Interviewer: A tryptophan on a strand, beside a proline and a methionine-bearing helix, marks this site on an antibiotic biosynthesis monooxygenase family protein from Acidobacteriaceae. The binder is an antibody Fv, numbered sequentially along each chain.

Target: MRKTESSESNALVNALQYRLSSRREMMVGTLAAMVGLRYAKGETPVSNRLTLVVRFRIPESQKSEFLGKLREVFTHIVKESTFIEASLVQDMRDPESILNYEVWDESPESFMKAQMTKPYRAAFEKMIVDLKIERTPAWYSTIDDWKRA

Starting binder: VH: DVQLQESGPSLVKPSQTLSLTCSVTGDTSKVEKWSWIRKFPGNRLEYMGFVDKDGNTGYNPSLKSRISITRDTSKNQYYLDLNSVTTEDTATYYCANDDLDYWGQGTLVTVSA VL: DIVLTQSPATLSVTPGNSVSLSCRASQSIGFQLHWYQQKSHESPRLLIKYVELLRSGIPSRFSGSGSGTDFTLSINSVETEDFGMYFCQQSYEEIYTFGGGTKLEIK

In silico complex, binder last:
Amino acid sequence: MRKTESSESNALVNALQYRLSSRREMMVGTLAAMVGLRYAKGETPVSNRLTLVVRFRIPESQKSEFLGKLREVFTHIVKESTFIEASLVQDMRDPESILNYEVWDESPESFMKAQMTKPYRAAFEKMIVDLKIERTPAWYSTIDDWKRA
Amino acid sequence: DVQLQESGPSLVKPSQTLSLTCSVTGDTSKVEKWSWIRKFPGNRLEYMGFVDKDGNTGYNPSLKSRISITRDTSKNQYYLDLNSVTTEDTATYYCANDDLDYWGQGTLVTVSA
Amino acid sequence: DIVLTQSPATLSVTPGNSVSLSCRASQSIGFQLHWYQQKSHESPRLLIKYVELLRSGIPSRFSGSGSGTDFTLSINSVETEDFGMYFCQQSYEEIYTFGGGTKLEIK
């Protein structure tokens, strides 16, 4: 939810991510329920938005290579038609904890099938395997979002 | 959601062709291909091959051109032919969609003299 | 051909305990690894797609992890209904392969 630049909105997103990221839960069915609710009220259906939060544990000795390869992936990701936004952030109290927050207009299954197979990701994924980098994804459906007026 | 059901003989003699039909109901609009899988005695699963929505096929090399998978899209039916069977082809045969998230009930085919 | 090696072949567990089942691929398959359960006289049931995406209706005590060549299916607090065969399957190549299976049985 990087589109909301207020510190209160960021703090809320971070607090929710912290509590949810430890349980590795999927909310695949939430979109269908939200679409049904809005359709019953006569509103346009909400798009199927995915918030993907990936926490990485990166030792300082690996950070330059990690960031370089991830940034290269993002030069391509921003061109994908289902890509909405992303933020790459570092925990202010733990510099080895890096979090990648991404929003996509597609389901988790579609993302894994279509996006994670893109050739431009290959060098990054090889690095993850070769360096044994720990990666903890968490998958969320959007309940609400707010943008600066 | 899709429903699949296999049909065909339960007993086939060696050297004959095993022919099975997969009948599909439900919304197939997002299914890109249909697959055949078999389970041998001893719980080993083998992916046999597929036919896609354009009629292209892909087959497990272990079946060495003995296999043919075809379709009749007007009937939503998909067919498996396995030629020159031996007792080693005794298995439970399943059809499934391309992601293998919907499976038929399976049909046991015994190859015996 | 991509070979998937599952271990252990048999895992005996008392209900209420937690277990982990291993699947190793002969080459990197990224996230193209899926998990199935098969009980006696039933069709395989998809539990998890793409390493960790739990299918709708599957209890949250099931989870998956891994990437590349090493993958794990975990069952937290095994219930009596969980006993049966477990298979991994790769979709990296057009012709899929399955692991040899792990039999989960009551101790």

Designer: Every structure and shift in binding here comes from computation, not measurement. Residues marked VH or VL are the binder's, and the rest are the target's. Each round is compared with the parent sequence, the best design so far.

Interviewer: The first round combines VH Trp34Leu, VL Arg55Gln and VL Glu94Asp, at positions without steady target contact. What happens?

Designer: It ranks about the same, so the parent sequence stays. The replacements make no steady contact either, though the pose shifts and VL Glu52 loses its hydrogen bond to Trp139.

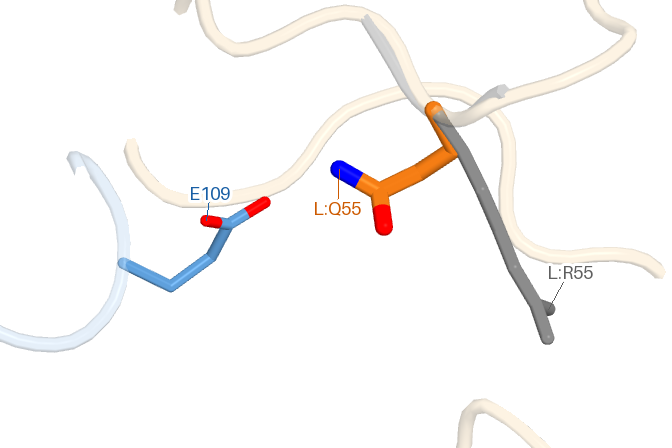
VL Arg55Gln near Glu109, with the old side chain gray, the new one orange and target residues blue. Dashes in these pictures mark polar contacts in a single prediction; some don't hold up in repeat predictions, and the text doesn't count them.

Interviewer: What about VL Tyr50Leu? That tyrosine rests against Glu109, Met112 and Lys113.

Designer: Computed binding goes down sharply, and no reliable pose emerges. This version of the interface may depend on the ring's broad surface.

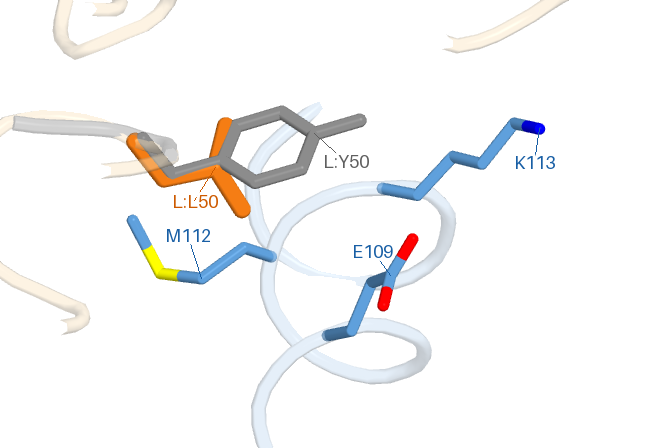
VL Tyr50Leu with Glu109, Met112 and Lys113.

Interviewer: Next come VH Asp99Tyr, VL Leu53Met and VL Leu54Met. VH Asp99 forms a salt bridge with Lys113, close to the like-charged Glu109. VL Leu53 lies against Pro108, Met112 and Trp139, while VL Leu54 has no steady partner.

Designer: The variant ranks far lower and cannot be placed with confidence. Losing the salt bridge or the leucine's compact fit could be responsible.

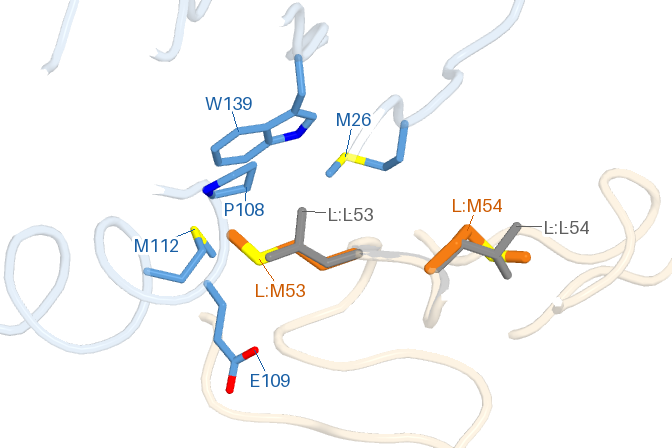
VL Leu53Met and VL Leu54Met with Pro108, Met112 and Trp139.

Interviewer: And VL Leu53Met with VH Asp99Arg and VL Phe31Leu? The phenylalanine covers Met112, Met116 and Arg135.

Designer: Together they are predicted to impair binding greatly, leaving the pose uncertain. Arginine might repel Lys113, but the packing residues change too, so no single edit takes the blame.

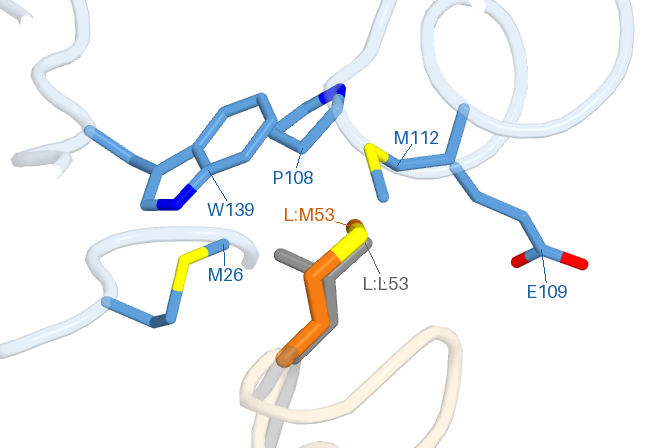
VL Leu53Met with Pro108, Met112 and Trp139.

Interviewer: VL Gln32 only grazes Thr117. How does VL Gln32Asn fare?

Designer: It ranks worse, with no dependable pose. So faint a contact hardly explains that.

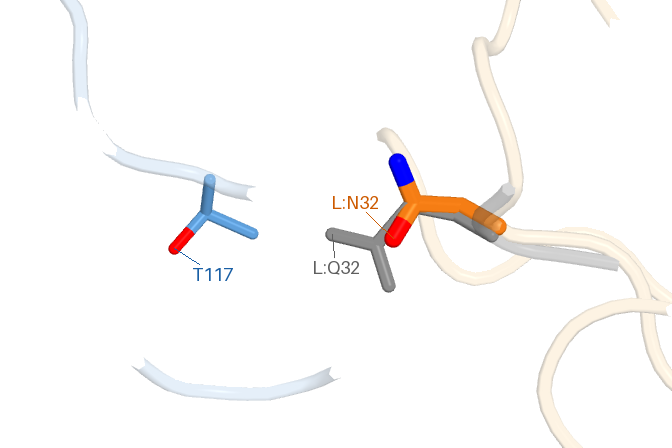
VL Gln32Asn beside Thr117.

Interviewer: VL Phe31Tyr adds a hydroxyl to the ring against Met112, Met116 and Arg135. What follows?

Designer: This variant is predicted to bind more weakly. Its pose is uncertain, but a hydroxyl may be costly to bury near the methionines.

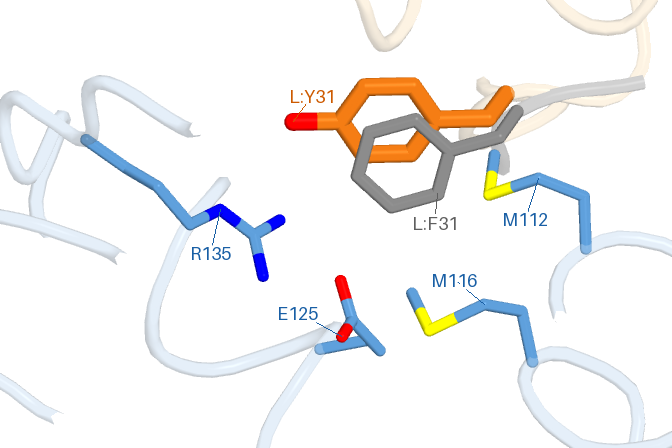
VL Phe31Tyr with Met112, Met116, Glu125 and Arg135.

Interviewer: VL Glu52 touches Pro137 and hydrogen-bonds to Trp139. What does VL Glu52Phe do?

Designer: It is predicted to improve binding greatly, and the variant becomes the parent sequence. In a shifted pose, the ring nestles against Met112, Pro137 and Trp139. That largely nonpolar patch probably gains more from an aromatic face than from a carboxylate's hydrogen bond.

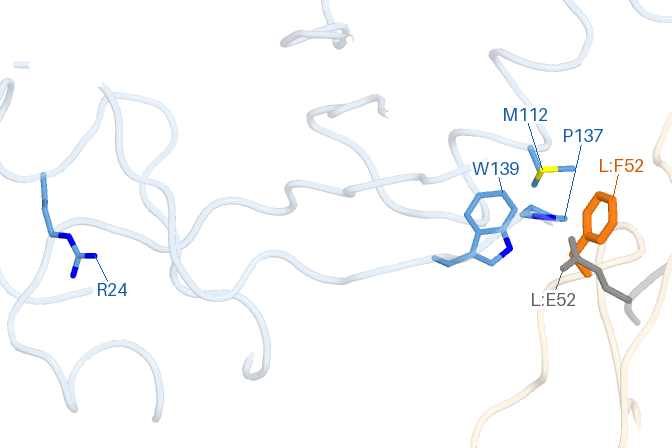
VL Glu52Phe with Met112, Pro137 and Trp139.

Interviewer: Now VL Phe52Asp replaces that ring, alongside VH Thr28Val and VL Gly30Leu, where there is no steady contact.

Designer: The combination ranks far worse. VL Asp52 only brushes Trp139. As the pose moves, VL Leu30 meets Glu125 while VL Phe31 leaves it, and VL Leu53 loses Glu109 and Met112. VH Asp98 and VH Asp99 gain salt bridges to Lys113, and VL Gln32 hydrogen-bonds to the Met112 backbone. Those polar gains apparently cannot repay the lost packing.

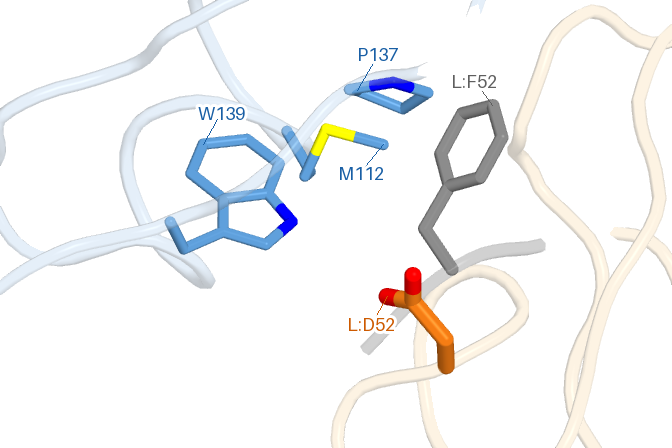
VL Phe52Asp with Met112, Pro137 and Trp139.

Interviewer: What about VH Glu32Lys, VL Gln32Asn and VL Tyr50Leu together? VH Glu32 has no steady partner, VL Gln32 skims Thr117, and VL Tyr50 now rests on Met112 and Lys113.

Designer: Computed binding goes up, and all three edits enter the parent sequence. VL Leu50 keeps the tyrosine's partners, while VH Lys32 and VL Asn32 make no steady contact. The pose shifts, bringing VL Lys49 near the like-charged Lys113. These contacts don't explain the gain. Both VL edits ranked lower alone, so context matters: perhaps VL Phe52 now anchors the interface enough to accommodate them.

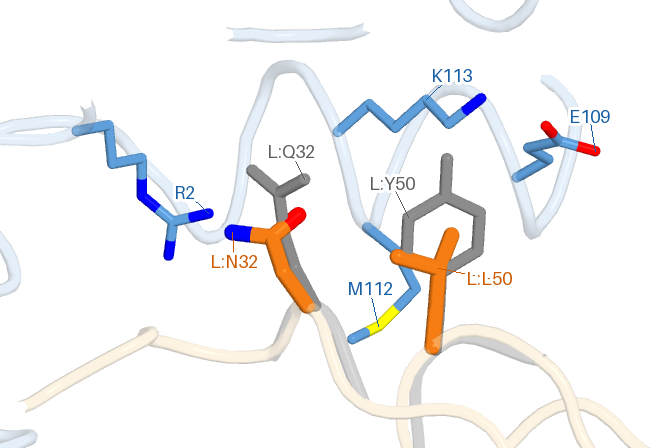
VL Tyr50Leu and VL Gln32Asn with Glu109, Met112 and Lys113.

Interviewer: VL Phe52Met swaps the ring on Met112, Pro137 and Trp139 for a flexible nonpolar chain. What is the result?

Designer: It is predicted to bind much more weakly. Methionine reaches the same residues in a shifted pose, so being nonpolar seems insufficient. A flat, rigid ring probably fits the proline and tryptophan better.

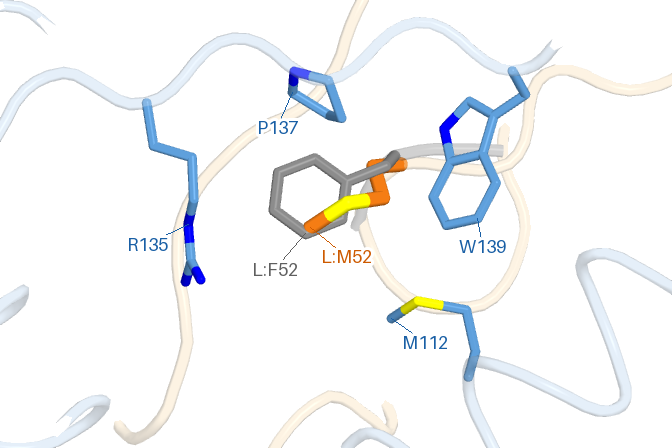
VL Phe52Met with Met112, Pro137 and Trp139.

Interviewer: Next are VH Lys32Ser, VL Phe31Gly and VL Tyr96Arg. Only the phenylalanine has steady partners: Met112, Met116, Glu125 and Arg135.

Designer: That design ranks far lower, without a trustworthy pose. Removing the ring is the likeliest cause, although this round doesn't isolate it.

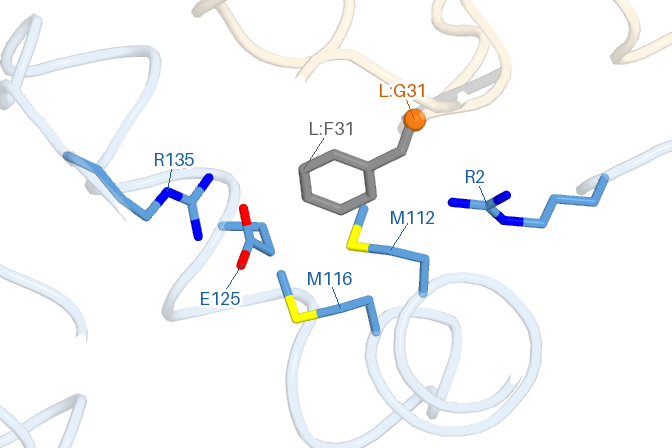
VL Phe31Gly with Met112, Met116, Glu125 and Arg135.

Interviewer: How about VH Asp98Lys, VL Asn32Gly and VL Glu93Arg, all at positions lacking steady contact?

Designer: They are predicted to impair binding. The pose shifts, but the new residues find no steady partners, so contacts leave the drop unexplained. The added positive charge or a looser loop might contribute.

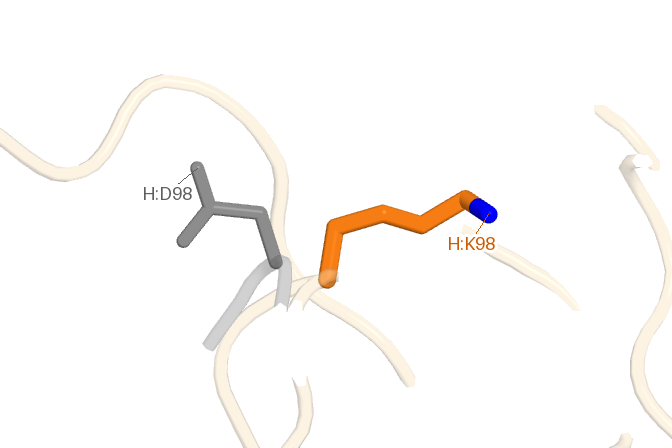
VH Asp98Lys, with no target residue close enough to draw.

Interviewer: Take VH Lys32Glu, VH Asp98Glu and VL Phe52Asn. Of the old residues, only VL Phe52 holds the target, at Met112, Pro137 and Trp139.

Designer: Computed binding goes down steeply. In a different pose, VL Asn52 hydrogen-bonds to the Pro137 backbone and VH Glu98 forms a salt bridge with Lys113. Again, polar bonds seem a poor substitute for the ring.

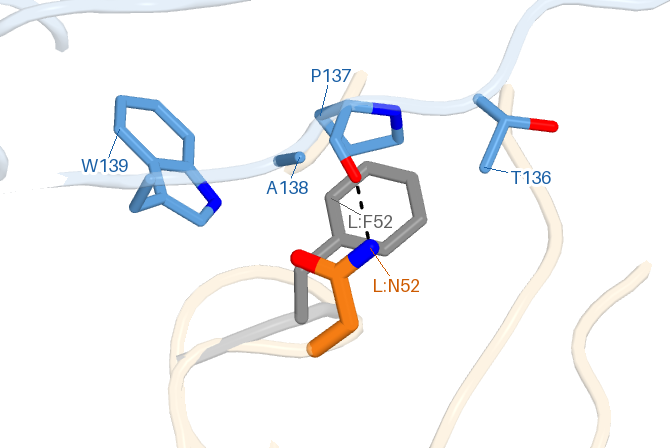
VL Phe52Asn with Thr136, Pro137, Ala138 and Trp139.

Interviewer: And VH Lys32Glu and VH Asp98Glu with VL Glu94Asp? None of those positions steadily touches the target.

Designer: Computed binding is essentially unchanged, and the parent sequence stays. The pose shifts, with no steady contacts from the replacements. This points to VL Phe52Asn as the main cause of the previous drop, and suggests VH Lys32 is dispensable.

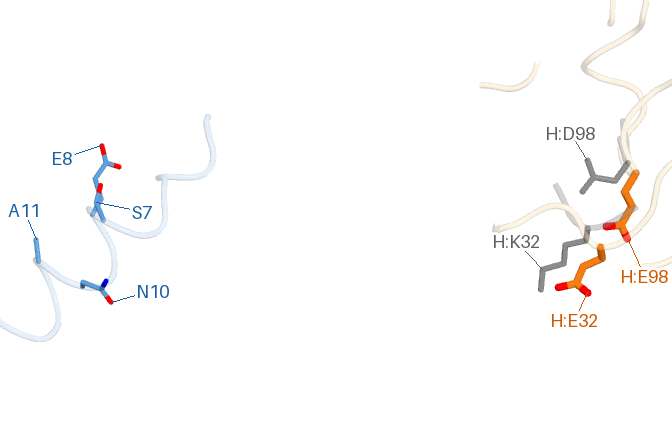
VH Lys32Glu and VH Asp98Glu with Ser7, Glu8, Asn10 and Ala11.

Interviewer: What does VH Asp98Glu do alone, given that the aspartate has no steady partner?

Designer: It ranks level with the parent sequence and isn't kept. Despite a shift in pose, the longer acid finds no lasting partner either.

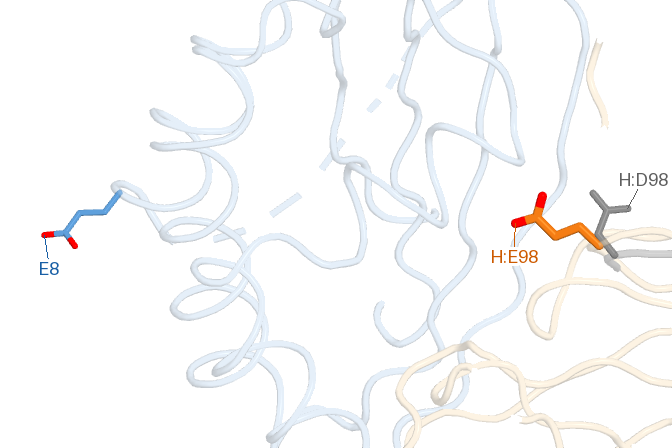
VH Asp98Glu near Glu8.

Interviewer: Which design comes out best overall?

Designer: The one carrying VH Glu32Lys, VL Gln32Asn, VL Tyr50Leu and VL Glu52Phe. It ranks far better than the start, with a confidently predicted interface.

Final binder: VH: DVQLQESGPSLVKPSQTLSLTCSVTGDTSKVKKWSWIRKFPGNRLEYMGFVDKDGNTGYNPSLKSRISITRDTSKNQYYLDLNSVTTEDTATYYCANDDLDYWGQGTLVTVSA VL: DIVLTQSPATLSVTPGNSVSLSCRASQSIGFNLHWYQQKSHESPRLLIKLVFLLRSGIPSRFSGSGSGTDFTLSINSVETEDFGMYFCQQSYEEIYTFGGGTKLEIK

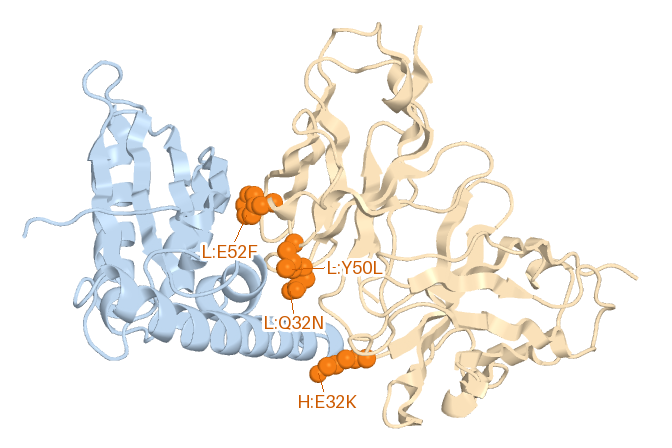
The whole final complex, with the target pale blue, the binder pale orange and side chains that differ from the start as orange spheres.

Interviewer: What does this target want from a binder?

Designer: The predictions favor nonpolar packing around Met112, supplied by VL. The clearest preference is phenylalanine at VL 52, against Met112, Pro137 and Trp139. They also favor keeping VL Phe31 over Met112, Met116, Glu125 and Arg135. VL Leu53 covers Pro108, Glu109, Met112 and Trp139, though it is never varied alone. At VL 50, leucine serves against Met112 and Lys113, but only with the accompanying edits. At the edge, VL Lys49 forms a salt bridge with Glu109.

The predictions argue against methionine or small polar residues at VL 52, against tyrosine or, less certainly, smaller residues at VL 31, and against trading aromatic packing for extra salt bridges or hydrogen bonds.